# Antibody Fv design against a Microbacteriaceae response regulator receiver domain protein

Target sequence: MTDESRTVVLIDDHGMFRQGIRALIEGRFRIVGEGGSSDDAWTLVSDHAPDVLLLDVEIPGSPAEQTVSRLRRHHPGTAIVILTMHSDAVLERQLLRAGAAAFVTKTVDSEQLIAVIARATPPADEPADSGADSEVTGTILTIREQEVLRMIAQAYSNRDIATSLSIAEGTVKRHTTNMYEKLGATSRIDAVRKAARLGLLN

Starting Fv, with heavy (HC) and light (LC) chains each numbered sequentially: VH: QVQLVESGGGVVQPGRSLRLSCAASGFTFSNYHMHWVRQAPGKGLEWVAVIVYDGGFTYYTDSVKGRFTISRDNSKNTLYLQMNTLRAEDTAVYYCARLYISISDGLYLYMDVWGKGTTVTVSS VL: DIQMTQSPSSLSASVGDRVTITCRASQSISSDLNWYQQKPGKAPKLLIYAASTLQSGVPSRFSGSGSGTDFTLTISSLQPEDFATYYCQQMESVRGTFGGGTKVEIK

Predicted structure:
């Protein structure tokens, strides 16, 4: 298995369509979670730290722009690829401004969708119009990141953390990578020191 | 516009209690650690307490530990300081302050927004 | 806790003077030092963070220097609006402690 095994969370509330997308991509990518709501998107991205979130525009819960903006702030390591039934330049601009990595119609060829997922990376810059919350820099740790941090501070190995949380070691590494970015940390020890300085270890 | 407004100060006798509030507006309150800082008449600034952004941890200066409780209600954008067993040396102006966290060139912490303060006087 | 010793406690100066205020930490705090200005009856205002980085909107006559234990705030040419009390603050952690303050008065 190589670097081509990107992890994907798929969010679409239409079961047949979601199943069709899964069939198109599961041979090329590792699907680590599926759901149908904005709450599912939050939970699954928090739990799995996927490389890519495939997010349908029309799902129950928060509006897509708010969902993208919040995920980008709290999960900066996940690239968000928007799926939509309709080409809409206004919506596309709005979602790309919110921090989406790509905007794709559901009518796209399977090969083009695969290429978009393979190349998707999170935007480098903070979204310019993410709503009223432009002051946040992404230092907010998720519940999973806090759990991993506490075990790292207790000198647990990634294997021990994975066992304790019932997740794959690769998922632990993704949580630590996202946590390091949020803390501006360059090493495991540096992450613990910075988290302690922020009052996140007690 | 970003604003912090304290309330609940007053004159009380030693041994009594007061509860201070700090109403936040113009920013996402739940994204920020919040502090109380006090200043006795004619004296310098003294850090009192901090609460992390989700309320999961609190820290206090030694002179108030066990007597004061910092708390927050993120649904109401409000910070609180419950002050029990007040002493004369607790007499001060009490400020709430927002902690800003910068990570671009390392990790740096500073209080970028302050309220106007509320006055607590503890006297016989 | 880290103790911050600020000196002088007060000084008198004229408009146009160069003013230097020092702050010493009881242990190394790297560059985790902030400077605040406070005018009578007002809340403190951030001037400098990270020892030397000016906050947006702060005049360039203010500068900060130092690392480790010894830090300096300099006002290169004092203006009438600079008569105030100045505080250093360490923020090596969320338990930030302040220096005793320096009152800058008109001569």
């Amino acid at each position: 298995m190589t670097d081509e095994s990107r992890t994907v969370v798929l969010i679409d509330d239409h079961g047949m369509f979601r199943q069709g997308i899964r069939a198109l991509i599961e041979g090329r990518f590792r699907i680590v979670g599926e759901g149908g709501s904005s709450d599912d998107a939050w939970t699954l991205v928090s739990d799995h730290a996927p490389d890519v979130l495939l997010l349908d525009v029309e799902i129950p819960g928060s509006p897509a722009e708010q969902t993208v903006s919040r995920l980008r702030r709290h999960h900066p390591g996940t690239a968000i690829v928007i799926l939509t039934m309709h080409s809409d330049a206004v919506l596309e601009r709005q979602l790309l401004r919110a921090g989406a990595a790509a905007f794709v119609t559901k009518t796209v060829d399977s090969e083009q969708l695969i290429a978009v997922i393979a190349r998707a990376t999170p935007p480098a810059d903070e979204p310019a119009d993410s709503g009223a919350d432009s002051e946040v820099t992404g230092t907010i740790l998720t519940i999973r990141e806090q759990e991993v941090l506490r075990m790292i501070a207790q000198a647990y190995s990634n294997r021990d953390i994975a066992t304790s949380l019932s997740i794959a070691e690769g998922t632990v590494k993704r949580h630590t990578t996202n946590m390091y970015e949020k803390l501006g940390a360059t090493s495991r020890i540096d992450a613990v020191r910075k988290a302690a300085r922020l009052g996140l270890l007690n | 516009q970003v604003q912090l407004v304290e309330s609940g100060g007053g004159v009380v006798q030693p041994g009594r209690s007061l509860r201070l509030s700090c109403a936040a507006s113009g920013f996402t309150f739940s994204n920020y650690h919040m502090h109380w800082v006090r200043q006795a008449p004619g004296k310098g600034l003294e850090w009192v307490a901090v609460i992390v952004y989700d309320g999961g941890f609190t820290y206090y200066t030694d002179s108030v530990k066990g007597r004061f409780t910092i708390s927050r209600d993120n649904s109401k954008n409000t910070l609180y300081l419950q002050m029990n067993t007040l002493r004369a040396e607790d007499t001060a102006v009490y400020y709430c302050a927002r902690l800003y966290i910068s990570i671009s060139d390392g990790l740096y912490l500073y209080m970028d927004v302050w309220g106007k303060g509320t006055t607590v006087t503890v006297s016989s | 806790d880290i103790q911050m010793t600020q000196s002088p406690s007060s000084l008198s100066a004229s408009v146009g003077d160069r003013v230097t205020i020092t702050c010493r930490a009881s242990q190394s705090i790297s560059s985790d030092l902030n400077w605040y200005q406070q005018k009578p009856g007002k809340a403190p205002k951030l001037l400098i963070y990270a020892a030397s980085t000016l906050q947006s909107g702060v005049p360039s006559r203010f500068s900060g220097s130092g690392s480790g234990t010894d830090f300096t705030l300099t006002i290169s040419s004092l203006q009438p609006e600079d008569f105030a009390t100045y505080y250093c603050q360490q923020m090596e952690s969320v338990r930030g402690t302040f220096g005793g303050g320096t009152k800058v008065e008109i001569k």

Nothing here was measured experimentally; all structures and binding effects were computed.

## 1. HC Y32S

HC Y32, in CDR-H1, only grazed target V136. The change to serine was predicted to be highly unfavorable for binding and was dropped. The mutant could not be placed reliably on the target, a larger effect than the tyrosine's faint contact explained.

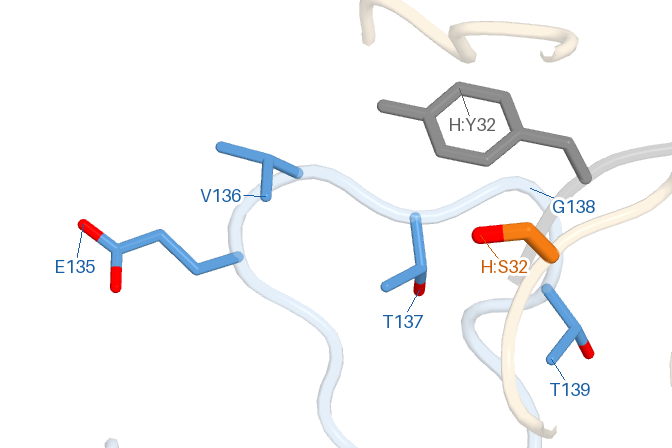
HC Y32S near target E135 to T139, with the old side chain gray, the new one orange and target residues blue. Dashes in these pictures mark polar contacts in a single prediction; some don't hold up in repeat predictions, and the text doesn't count them.

## 2. HC Y32S, HC V52T, LC S30G

HC Y32 lightly touched target V136, HC V52 (CDR-H2) brushed target L198 and G199, and LC S30 (CDR-L1) had no lasting contact. This mutant was predicted to bind more weakly than the running best and was discarded. The pose shifted, but contacts at these positions hardly differed, with HC T52 also brushing target L200. No single change could be blamed.

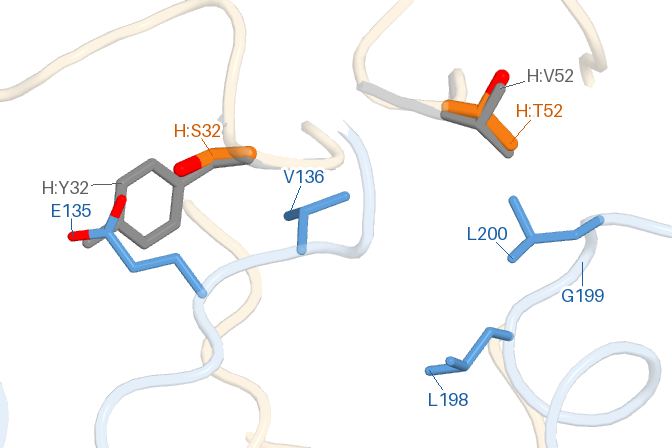
HC Y32S and V52T near target V136 and L198 to L200, with the old binder overlaid on the new pose.

## 3. HC V52L, HC L107Y, LC V94D

HC V52 brushed target L198 and G199. HC L107 (CDR-H3) lay against target K194, R197 and L198, LC V94 (CDR-L3) lay against L198, and both hydrogen-bonded to R197 through their backbones. With these changes installed, the Fv was expected to be a far inferior binder, so the starting design stayed. No dependable pose emerged. Larger side chains may have crowded the target helix, or aspartate may have put a charge against its nonpolar L198.

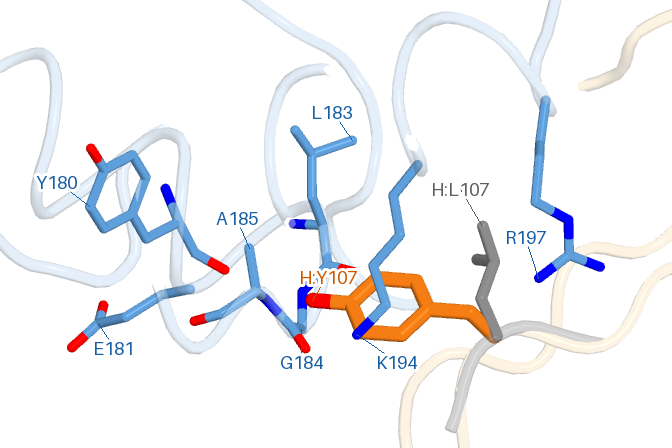
HC L107Y overlaid on the earlier pose, near target residues including L183, K194 and R197.

## 4. HC F57N, LC S30G, LC D32A

HC F57 (CDR-H2) rested on target L200 and N202. In CDR-L1, LC S30 had no stable partner and LC D32 formed a salt bridge with target R197. With the changes in place, predicted binding was stronger, and this mutant became the running best.

HC N57 hydrogen-bonded to target N202 and the G199 backbone, suggesting that an amide suited this loop's polar groups. LC G30 remained out of contact and LC A32 only grazed target R197. That arginine lost its hydrogen bond to the LC M91 backbone but gained packing and a salt bridge with LC E92, which may have compensated for the missing aspartate. The individual contributions were not separated.

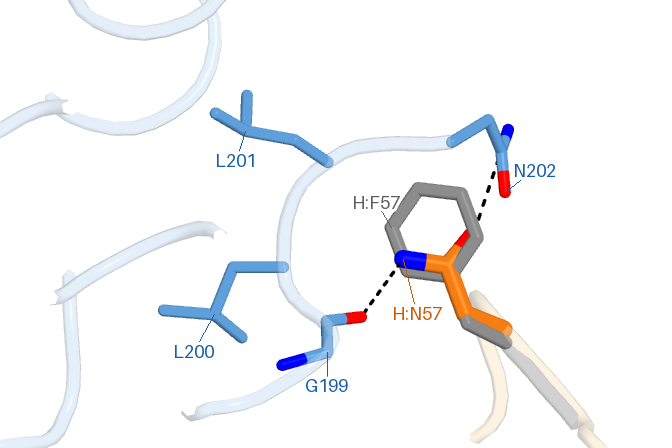
HC F57N beside target G199 to N202.

## 5. HC I101S

HC I101 (CDR-H3) packed against target T139 and L198. Serine hurt modelled binding badly and was rejected. In a shifted pose, it made only glancing contact with target E135, V136, T137 and L198. A hydroxyl, which is costly to remove from water, probably suited the surroundings of that leucine poorly.

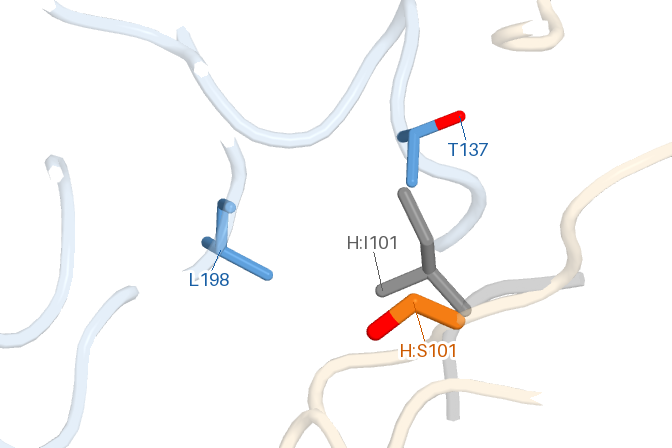
HC I101S near target T137 and L198, with the old binder overlaid on the new pose.

## 6. HC V52T

HC V52 sat loosely against target L198, G199 and L200. Predicted binding was unchanged relative to the running best, and valine was retained. Threonine made the same light contacts, probably because the two branched side chains are so alike in shape.

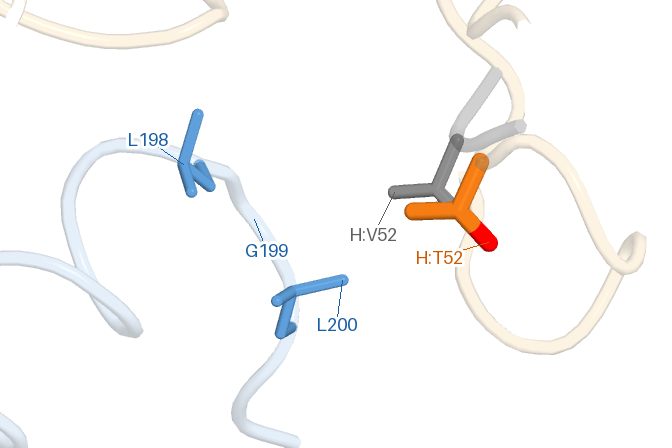
HC V52T beside target L198, G199 and L200.

## 7. LC S93N

LC S93 (CDR-L3) rested against target R197. The computed effect of asparagine was neutral, and it was not adopted. LC N93 only skimmed the arginine, suggesting that close packing from this position mattered little.

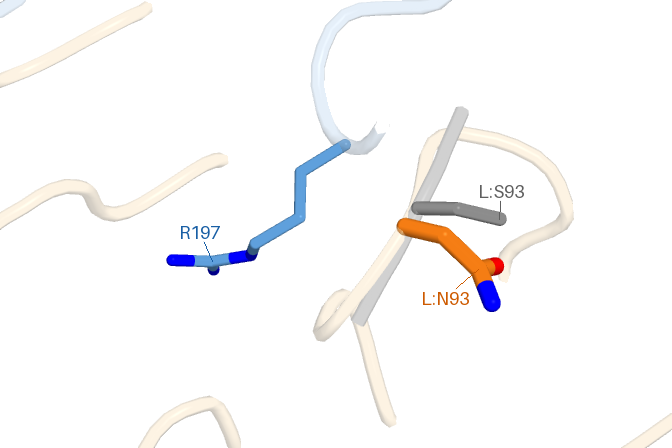
LC S93N beside target R197.

## 8. HC N31G, HC Y32S, HC V52T

HC N31 (CDR-H1) lay against target I140, while HC Y32 now hydrogen-bonded to target D133 and rested on V136. HC V52 brushed target L198 to L200. This mutant was predicted to bind about as strongly as the running best and was not carried forward.

The pose moved: HC G31 skimmed target T137 to I140, HC S32 hydrogen-bonded to target T137, and HC T52 kept its light contacts. Target T137 also gained packing from HC R98 and Y100 and a backbone-to-backbone hydrogen bond with HC I101. These gains may have offset the lost tyrosine, whose importance seemed to depend on the surrounding sequence.

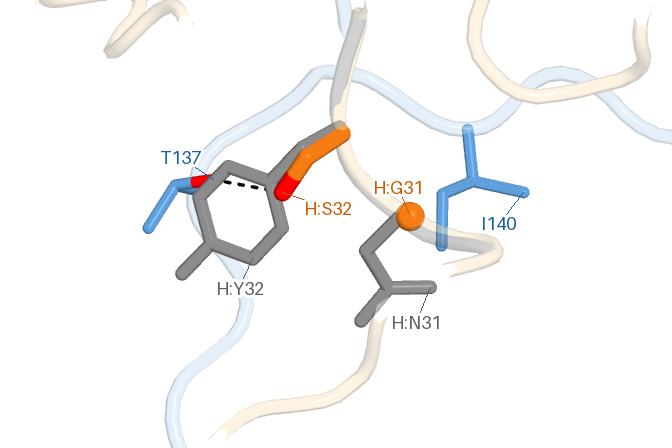
HC N31G and Y32S near target T137 and I140, with the old binder overlaid on the new pose.

## 9. HC I101A

HC I101 packed against target T139 and L198. With alanine installed, the Fv was expected to be an equivalent binder, and isoleucine stayed. The pose shifted, HC A101 only grazed those residues, and HC L109 lost its packing on target L198. Since alanine was tolerated, serine's penalty probably reflected polarity more than small size.

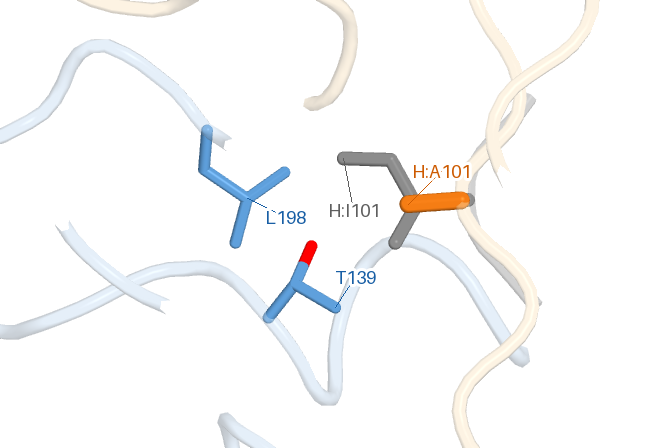
HC I101A near target T139 and L198, with the old binder overlaid on the new pose.

## 10. HC N57D, HC L107P, LC V94S

HC N57 hydrogen-bonded to target G199 and N202. HC L107 covered target K194, R197 and L198, LC V94 touched L198, and both backbones bonded to R197. With these changes in place, predicted binding was much weaker than for the running best, and none was kept.

The mutant had no trustworthy pose. Aspartate lacks asparagine's side-chain hydrogen-bond donor, proline constrains the backbone, and serine offers little nonpolar surface; any of these could have contributed.

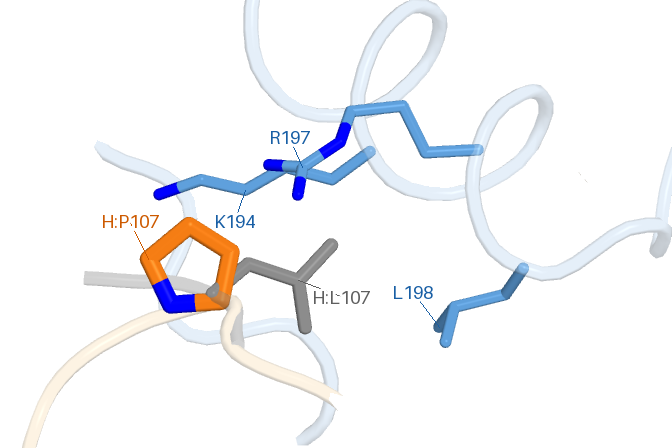
HC L107P overlaid on the earlier pose, near target K194, R197 and L198.

## 11. LC V94I

LC V94 shared a backbone-to-backbone hydrogen bond with target R197 and lay against L198. Isoleucine hurt computed binding and was dropped. It kept both interactions and added packing on target G199, but the pose shifted. The contacts did not explain the loss, though the extra bulk may have nudged the Fv out of position.

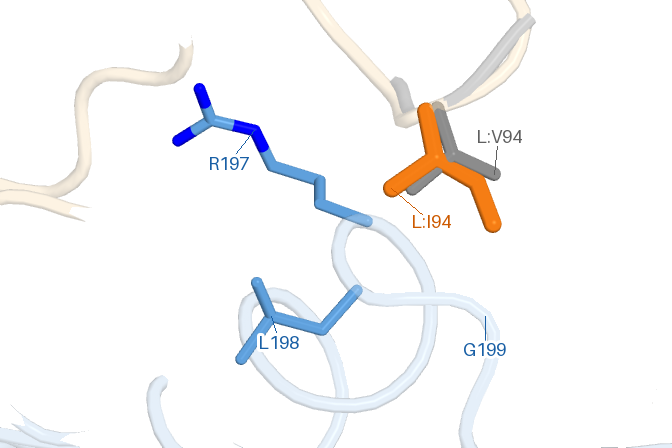
LC V94I near target R197 to G199, with the old binder overlaid on the new pose.

## 12. HC Y59L

HC Y59 (CDR-H2) rested on target G199 and hydrogen-bonded to the backbones of G199 and L201. Predicted binding weakened relative to the running best, so tyrosine remained. Leucine made no persistent contact, probably because it lacked the reach and the hydroxyl. Elsewhere, HC Y32 moved its packing from target V136 to T137.

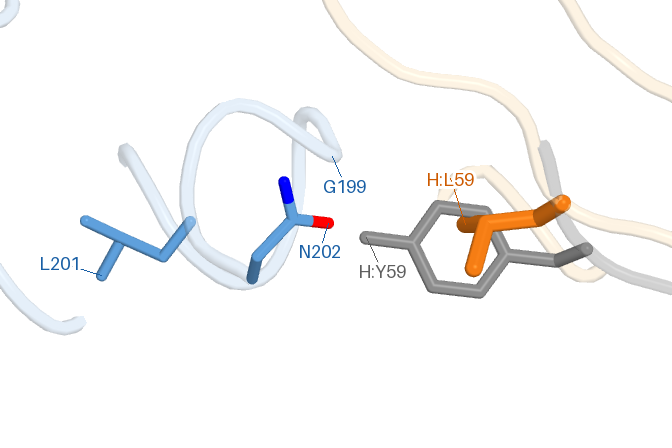
HC Y59L near target G199, L201 and N202.

## 13. HC D54G

HC D54 (CDR-H2) hydrogen-bonded to target Q146. The change was predicted to be favorable for binding, and this mutant became the running best. HC G54 had no regular target contact, so new bonds at this position did not explain the gain. The pose shifted; glycine may have relaxed the loop or avoided the cost of partly burying a charge.

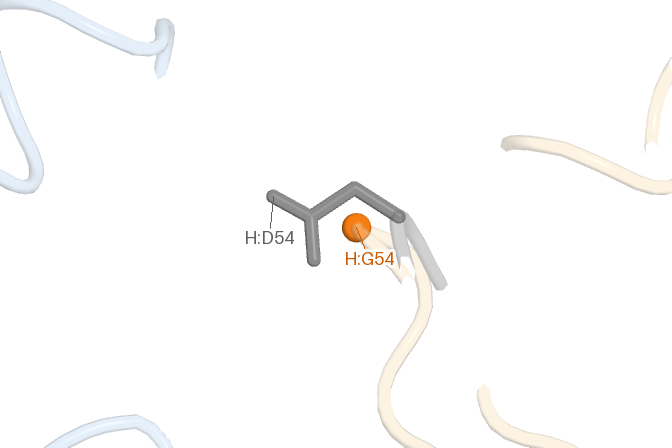
HC D54G, with the old binder overlaid on the new pose and no target residue near enough to draw.

## 14. HC V52T

HC V52 now packed against target G199. The threonine mutant was predicted to bind about as well as the running best and was not adopted. In a shifted pose, HC T52 lightly touched target L198 to L200, and HC N31 gained packing on target V136. Similar shape again seemed sufficient.

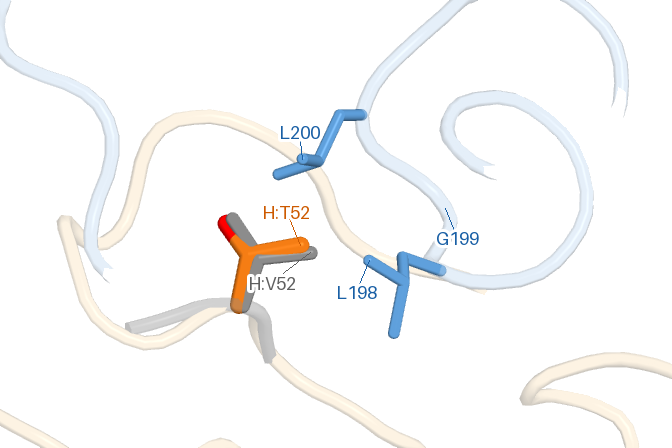
HC V52T near target L198 to L200, with the old binder overlaid on the new pose.

## Overall best design

Mutant 13 was best, carrying HC D54G, HC F57N, LC S30G and LC D32A. It was predicted to bind better than the starting Fv, with moderate confidence in the modelled interface.

Final sequence: VH: QVQLVESGGGVVQPGRSLRLSCAASGFTFSNYHMHWVRQAPGKGLEWVAVIVYGGGNTYYTDSVKGRFTISRDNSKNTLYLQMNTLRAEDTAVYYCARLYISISDGLYLYMDVWGKGTTVTVSS VL: DIQMTQSPSSLSASVGDRVTITCRASQSIGSALNWYQQKPGKAPKLLIYAASTLQSGVPSRFSGSGSGTDFTLTISSLQPEDFATYYCQQMESVRGTFGGGTKVEIK

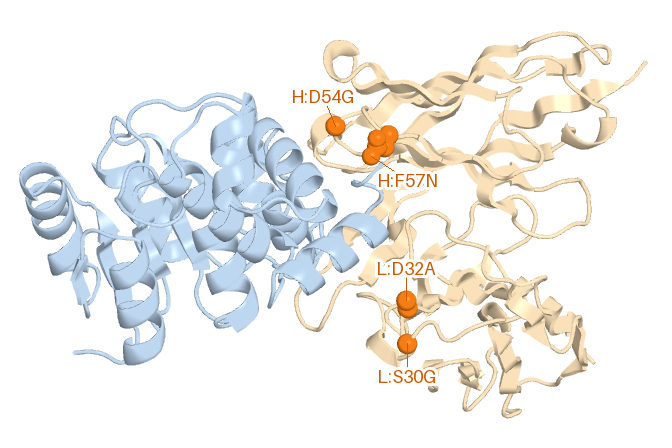
The final complex, with the target pale blue, the binder pale orange and side chains that differ from the start as orange spheres.

## What the predictions favored

The modelled interface centered on target R197, L198 and G199. The predictions favored nonpolar side chains around L198, supplied by HC I101, L107 and L109 and LC V94. Valine did better than isoleucine at LC 94, and HC 101 tolerated alanine. Target R197 was held by backbone hydrogen bonds and the acidic LC E92.

Along the target loop from G199 onward, the favored design offered hydrogen bonds from tyrosine at HC 59 and asparagine at HC 57, although the latter was never tested alone. HC 52 accepted valine or threonine, and HC 54 preferred glycine to aspartate. The aromatic HC Y32, Y53 and Y100 extended the interface over target V136 and I140.

The predictions argued against serine at HC 101, leucine at HC 59, and serine at HC 32 without compensating contacts. Both mutants that replaced HC L107 and LC V94 together fared very poorly, though each also carried another change, so keeping that pair was the safer choice.